# Tuning a minibinder against an AraC-like DNA-binding protein

A tyrosine on a helix of the target, a bacterial AraC-like DNA-binding protein, offered a broad aromatic face to a 67-residue helical minibinder. The same site held a methionine, a leucine and a tryptophan, along with histidines and charged residues.

Target sequence: MEWLKQLNTAVNYIEEHLTDTIDMEKMAQIAHCSVFHFQRMFSYLAEVPLSEYIRRRKMTRAAFDLQNGNEKVIDIALKYGYESPTAFNRAFQSVHGIAPSIAKQSGIILKAFPPICFQ

Starting binder sequence: SKLEEIIEKVLEAIEDLEKGDPKAEDKLLDLGEELFKVRRELKDEDEKKRAYAWLKKVLEYLLYAQR

Predicted starting complex, target first:
């Protein structure tokens, strides 16, 4: 299905821009539809809203960065587009169930939310 | 079954779309939502895969209608 390949290409665009601004109009342009129709198709196929998918992807990569690097929590928050450590901490706890500072500790295992590919 | 009833309505809405019925797109949008809900309720994996396949078909027709 050509349209499904286009949808997956738009999802790859999202993945490549998790650490900068995701341009919703460009995403939809890649998929050859409106932003509204993209979000509806995404929610139906993925069974999760696009905004929640993006949040889960950001928090998954943030957890990897916390556990495998020397970046401070505040710098990782900024990297994923959170204007405050408080907003980042809320999102991180919502996705992972623990604070970023706890996740940084040795031996903590977190569930990963992988990139989606529609088949 | 509920899935078969929805599929029959999808086929009718596709025919309506091909005839240029201005309401066909809204019917397909509603049926897409019904397929989404039924897929989540189904327990049998083969039926879930079938619901997903028809959901993809509905979304394809909706995308085609935009062009």
């Amino acid at each position: 299905m050509e349209w499904l390949k286009q949808l997956n290409t738009a999802v790859n665009y999202i993945e490549e821009h998790l650490t900068d601004t995701i341009d919703m109009e460009k995403m939809a342009q890649i998929a050859h539809c409106s932003v509204f129709h993209f979000q509806r198709m995404f929610s139906y196929l993925a069974e999760v809203p696009l905004s929640e998918y993006i949040r889960r992807r950001k928090m998954t990569r943030a957890a990897f960065d916390l556990q495998n690097g020397n970046e401070k929590v505040i710098d990782i928050a900024l990297k994923y587009g959170y204007e405050s450590p408080t907003a980042f901490n809320r999102a991180f706890q919502s996705v992972h169930g623990i604070a970023p500072s706890i996740a940084k500790q040795s031996g903590i295992i977190l569930k990963a939310f992988p990139p989606i590919c529609f088949q | 079954s509920k899935l078969e009833e929805i599929i029959e309505k999808v086929l009718e809405a596709i025919e309506d779309l091909e005839k240029g019925d201005p309401k066909a797109e809204d019917k397909l949008l509603d049926l897409g939502e019904e397929l989404f809900k039924v897929r989540r309720e189904l327990k049998d994996e083969d039926e879930k895969k079938r619901a997903y396949a028809w959901l993809k078909k509905v979304l394809e027709y909706l995308l085609y209608a935009q062009r």

All structures and binding outcomes here were computed predictions, with no experiment behind them.

At the start, the binder met the target through L29, F36 and R39 on its second helix, and Y52, L55, K56, L59, E60, L63 and Q66 on its third. Each candidate was made from the current lead, the best design up to that point, and compared with it.

Candidate 1. L59Q replaced a leucine on the binder's third helix that lay against target M41, Y44 and L45. After this mutation, the binder was predicted to bind far more loosely, and the starting design remained the lead. The variant could not be placed on the target with confidence. A polar amide was probably a poor match for this hydrophobic patch, where it would shed water with few hydrogen bonds in return.

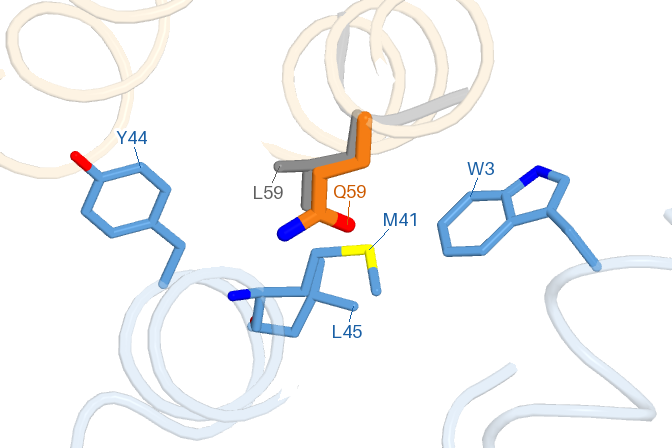
L59Q is overlaid on the earlier design's pose, with the old side chain gray, the new one orange, and target W3, M41, Y44 and L45 blue. Dashes in these pictures mark polar contacts in a single prediction; the description keeps to bonds found in a majority of the models.

Candidate 2. G32Y put an aromatic ring on the second helix, where glycine had only grazed target Y44. The predicted outcome was a greatly destabilized complex, so glycine stayed. No reliable binding arrangement emerged. Glycine's lack of a side chain may have let the helix approach the target closely, leaving too little room for tyrosine.

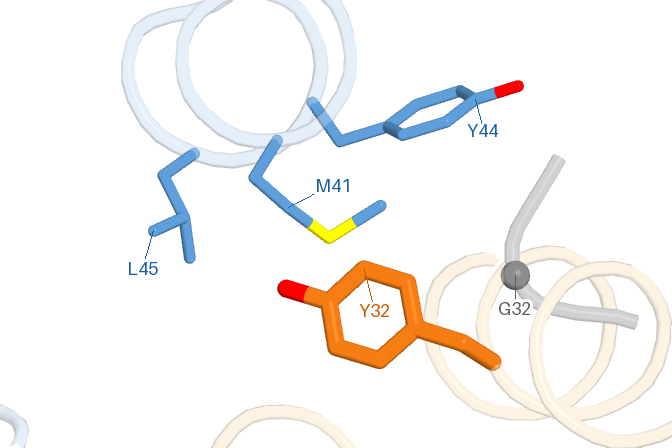
G32Y is shown beside target M41, Y44 and L45.

Candidate 3. L55W/Q66S changed the third helix, where L55 had rested on target Y44 and L45, and Q66 had touched and hydrogen-bonded to target H37. The variant's modelled grip was far looser than before, and it was dropped. Its position on the target was uncertain. Tryptophan could have crowded the hydrophobic patch, or serine could have fallen short of the histidine, but this pair could not separate the two.

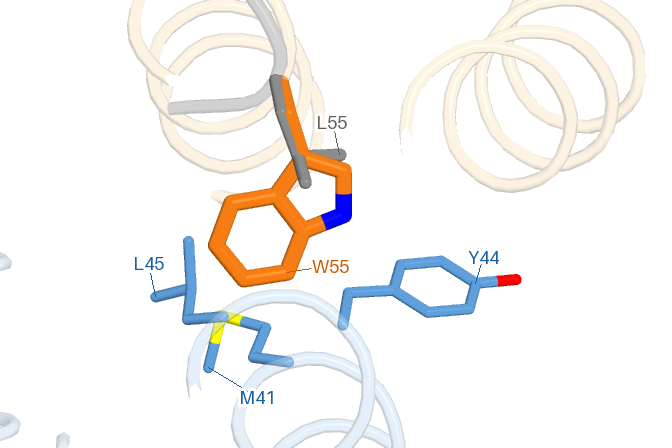
L55W is overlaid on the earlier design's pose near target M41, Y44 and L45.

Candidate 4. R40H altered the binder's own R40, a second-helix residue in marginal contact with target E47. It produced weaker predicted binding and was not kept. The histidine lay against target E47 and hydrogen-bonded to it, but binder R39 lost its packing there and its hydrogen bond to the target L45 backbone. Binder L55 also parted from that leucine. The local gain apparently did not repay the disturbance nearby.

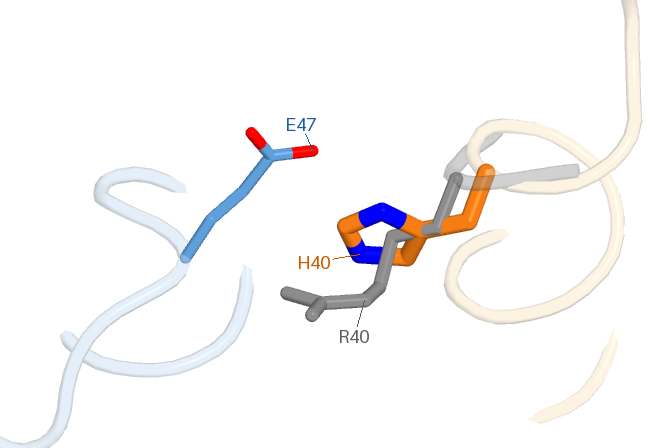
R40H on the binder is shown with target E47.

Candidate 5. L29W enlarged a second-helix leucine that had leaned on target R40. Against the current lead, predicted binding was stronger, and the mutation was carried forward. The tryptophan spanned target H37, R40, M41 and Y44. Binder E33 also settled against target Y44, although binder L59 lost its packing there, as did binder R39 on target E47. The broad indole ring likely helped by covering surface that leucine could not reach.

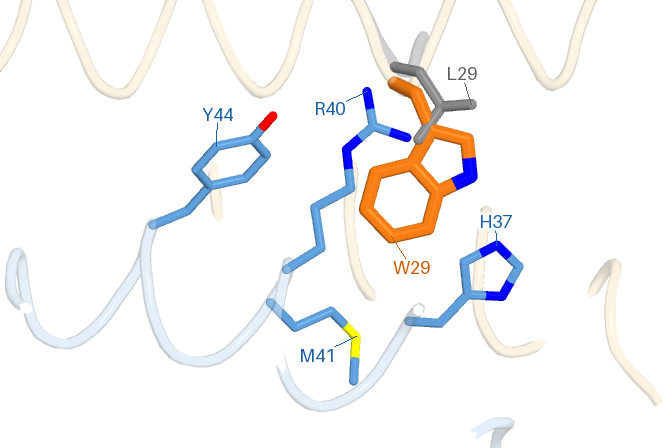
L29W is shown with target H37, R40, M41 and Y44.

Candidate 6. W29Y/E33I exchanged that tryptophan, along with the glutamate a turn away that touched target Y44. After these mutations, the binder was expected to bind much more loosely, and the lead stood. The complex had no dependable pose. A smaller ring may have covered too little, and beta-branched isoleucine may have suited its position poorly, but neither could be blamed alone.

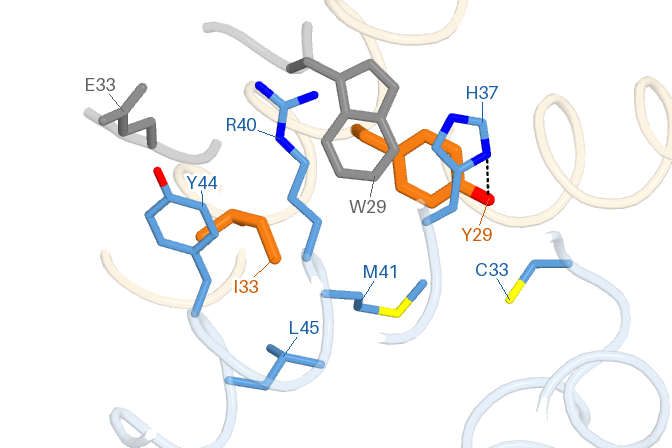
W29Y/E33I is shown near target H37, R40, M41 and Y44.

Candidate 7. Y52V shortened a third-helix tyrosine that, in the current lead, contacted target L45 and hydrogen-bonded to the backbone of target Q119. The computed outcome was a severely destabilized complex, and tyrosine was retained. No trustworthy pose was available to inspect. Valine is hydrophobic, but lacking both the ring's reach and the hydroxyl, it probably could not maintain those interactions.

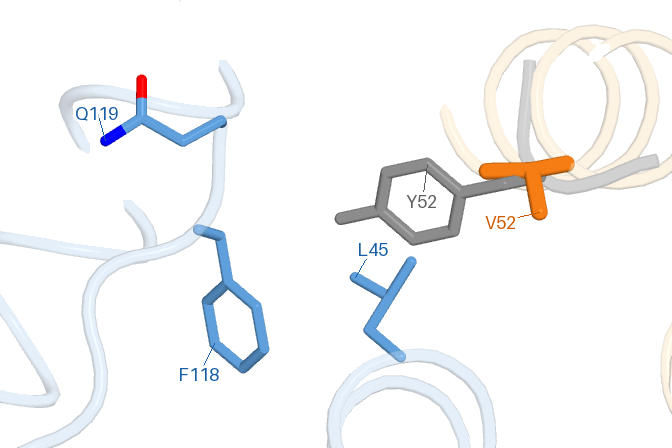
Y52V is shown with target L45, F118 and Q119.

Candidate 8. R39H replaced the second-helix arginine that hydrogen-bonded to the backbone of target L45. This variant's predicted grip was much looser, so it was set aside. Histidine bonded to target E47 instead, binder Y52 took up a bond to the target L45 backbone, and binder L55 lost contact with that leucine. Arginine's length and positive charge likely suited this acidic edge better than a short, mostly neutral ring.

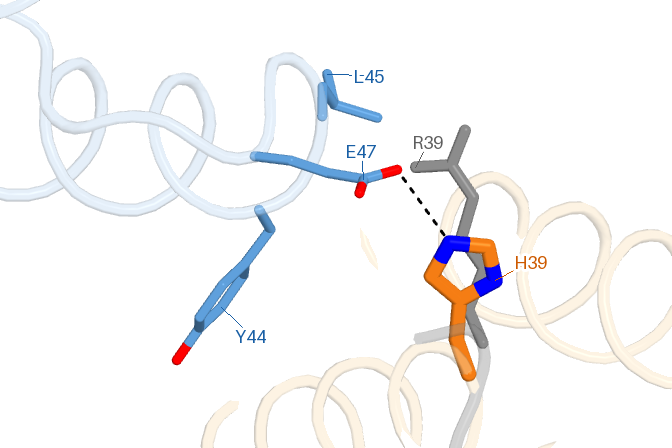
R39H is shown beside target Y44, L45 and E47.

Candidate 9. G32L/E60Q changed the glycine near target Y44 and a third-helix glutamate lying against target W3. The pair produced weaker computed binding and was not adopted. Leucine reached target Y44, binder E33 hydrogen-bonded to that tyrosine, and glutamine stayed on target W3. However, binder W29 lost target M41, while binder R39 and L55 lost their interactions with target L45. As with G32Y, added bulk may have displaced neighbouring contacts, though E60Q could have contributed.

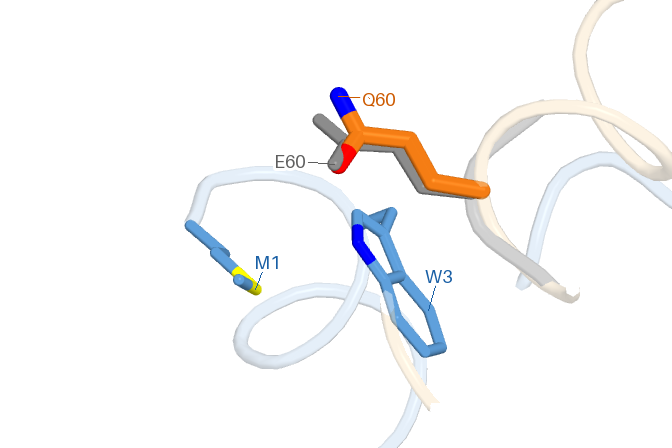
E60Q is shown with target M1 and W3.

Candidate 10. L63Y/R67Q altered the binder's C-terminal end. L63, on the third helix, had contacted target W3 and C33, while R67, just past the helix, had touched target H32 and hydrogen-bonded to target Q6. Compared with the current lead, modelled binding was stronger, and both mutations were kept. Tyrosine nestled against target W3, H32 and M41 and bonded to the target A31 backbone, while glutamine bonded to the target H32 backbone. Binder L59 and Y64 gained packing, whereas binder R39, L55 and K56 gave up contacts. Aromatic packing combined with backbone hydrogen bonds plausibly explained the gain, which belonged to the pair.

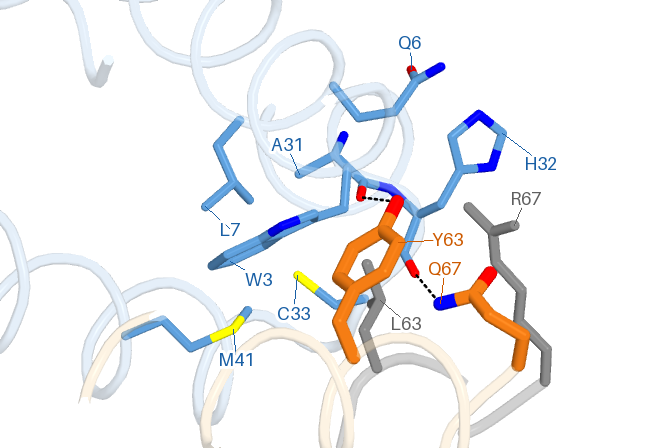
L63Y/R67Q is shown among target W3, Q6, A31, H32, C33 and M41.

Candidate 11. W29Y, this time alone, replaced the tryptophan spanning target H37, R40, M41 and Y44. Afterwards the binder was predicted to bind far more loosely, so tryptophan stayed. Tyrosine kept target H37 and R40 and added a hydrogen bond to the histidine, but lost target M41 and Y44. The new bond seemingly could not replace that hydrophobic coverage.

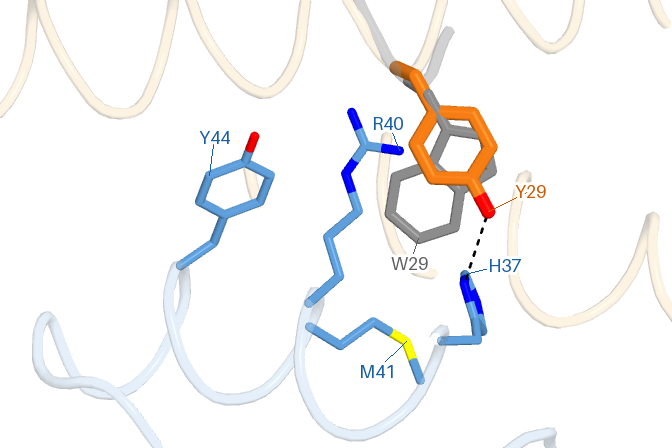
W29Y is shown with target H37, R40, M41 and Y44.

Candidate 12. W29E put a negative charge in place of the same broad ring. The predicted outcome was a less stable complex, and the lead was unchanged. Glutamate traded the ring's packing for a salt bridge with target R40, while binder R39 gained packing on target E47 and binder L59 on target M41. Charge pairing may explain why the setback was milder than with tyrosine.

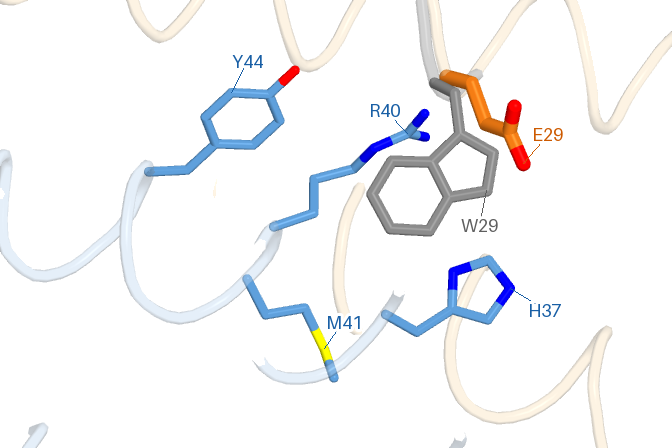
W29E is shown beside target H37, R40, M41 and Y44.

Candidate 13. E60P introduced proline into the third helix, where glutamate rested on target W3. The variant's computed grip was far looser than before, and it was discarded. Proline still touched target W3, and binder R39 and R40 gained contacts, although binder L59 lost target Y44. These contacts hardly explained so large a drop. Proline lacks a backbone amide hydrogen and may have distorted the helix.

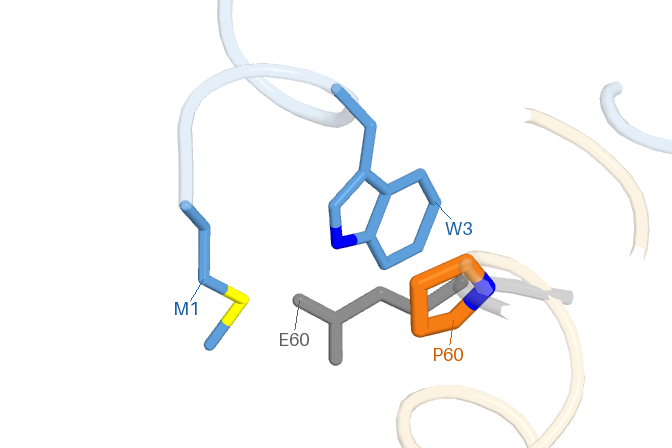
E60P is shown with target M1 and W3.

Candidate 14. E33A/Y63S trimmed the glutamate touching target Y44 and the tyrosine engaging target W3, A31, H32 and M41. Together they produced much weaker predicted binding, and neither was kept. Alanine scarcely reached target Y44, and serine retained only target W3. Binder W29, Y64 and Q67 lost contacts too, though binder L59 picked up target M41. The larger side chains had probably supported their neighbours, but their separate shares were unresolved.

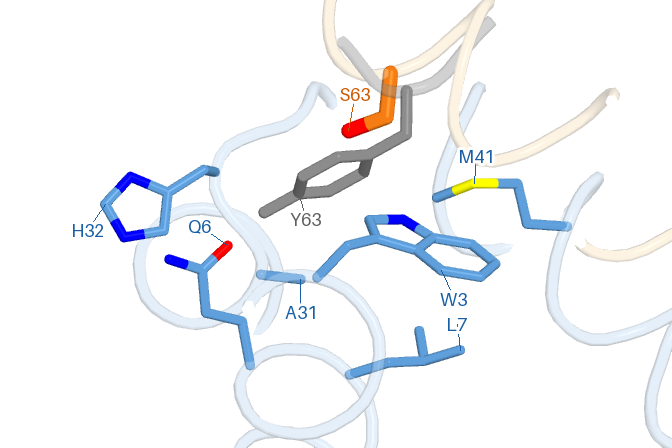
Y63S is shown near target W3, A31, H32 and M41.

Candidate 15. W29F/Y63W swapped the binder's aromatic residues that both touched target M41 for different rings. Relative to the current lead, predicted binding was far weaker, and the pair was rejected. Phenylalanine held only target H37 and R40, while the new tryptophan kept target W3, H32 and the A31 backbone bond. Neither reached target M41, although binder L59 did, and binder Y64 lost target W3. Ring shape appeared to matter beyond aromatic character, at one position or both.

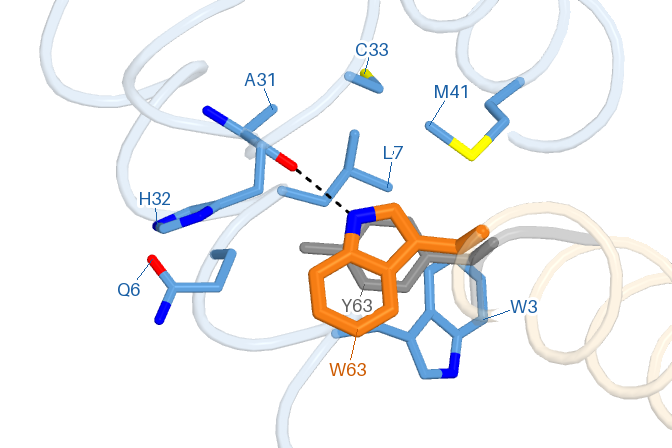
Y63W is shown among target W3, A31, H32 and M41.

Candidate 16. F36V shrank a second-helix phenylalanine that lay against target Y44 and E47. After this mutation, the binder was predicted to bind more tightly, and the variant became the lead. Valine preserved both contacts, and a backbone hydrogen bond appeared between binder W29 and target Y44. The smaller side chain may have let the helix sit more comfortably against that tyrosine.

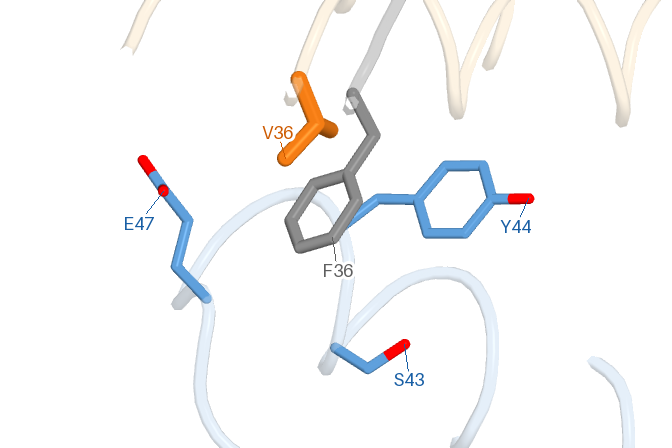
F36V is shown with target S43, Y44 and E47.

Candidate 17. D44S/Q66S changed a binder loop aspartate with no lasting target contact and the glutamine hydrogen-bonded to target H37. The variant's modelled grip was about as tight as before, so the lead stayed. The loop serine remained uninvolved, and binder S66 only brushed the histidine, while binder L59 gained target M41 and binder Y63 gained target C33. The glutamine's bond seemed dispensable or compensated, hinting that L55W had been the greater problem in candidate 3.

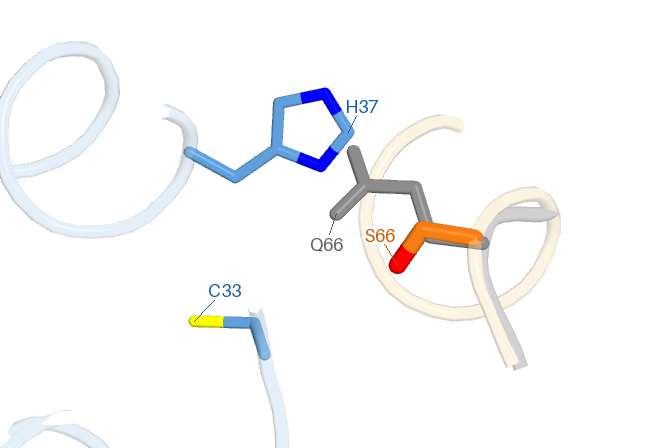
Q66S is shown beside target C33 and H37.

Candidate 18. Q67S shortened the binder's terminal glutamine, which hydrogen-bonded to the backbone of target H32. The predicted grip was essentially no tighter or looser, and glutamine was retained. Serine made no persistent target contact. A bond from a presumably mobile chain end may have been worth little, although this did not show whether removing arginine had helped in candidate 10.

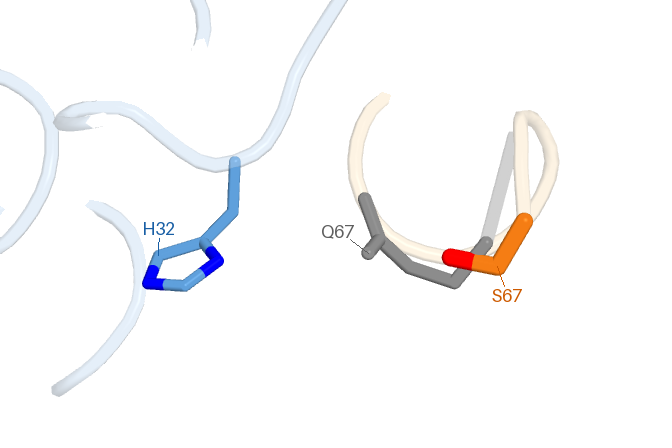
Q67S is shown with target H32.

The best design overall was candidate 16, which carried L29W/F36V/L63Y/R67Q. Its interface was modelled with confidence, and its predicted binding was far better than that of the start.

Final binder sequence: SKLEEIIEKVLEAIEDLEKGDPKAEDKLWDLGEELVKVRRELKDEDEKKRAYAWLKKVLEYLYYAQQ

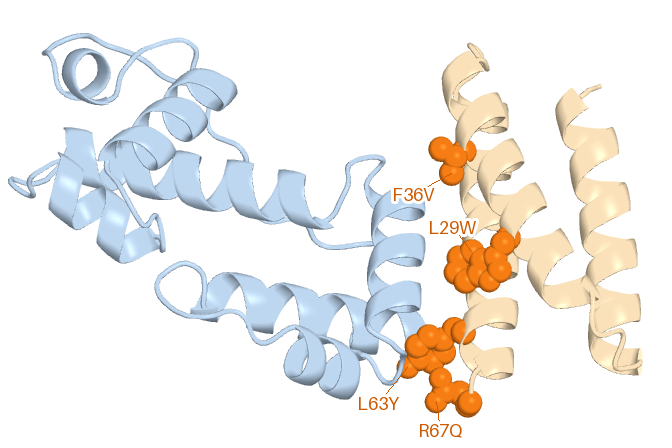
The final complex is shown with the target pale blue, the binder pale orange, and the side chains changed by L29W/F36V/L63Y/R67Q as orange spheres.

The predictions favored a binder that covered target W3, M41, Y44 and L45 with well-fitted hydrophobic side chains. On the binder, that meant tryptophan at 29 to stretch from target H37 to Y44, and leucines at 55 and 59 for the central patch. It also meant tyrosine at 52 against target L45, and tyrosine at 63, introduced together with Q67, to combine ring packing with a backbone hydrogen bond. Near target Y44, compact residues were preferred, with glycine at binder position 32 and valine at 36. Arginines at binder positions 39 and 40 formed salt bridges with target E47 and fared better than histidines, while positions 66 and 67 tolerated serine.

The predictions disfavored a polar side chain at binder position 59, proline within the third helix, bulk at 32 and probably at 55, and a smaller ring at 29. They also argued against gaining a hydrogen bond or salt bridge at the expense of packing on the target's hydrophobic patch.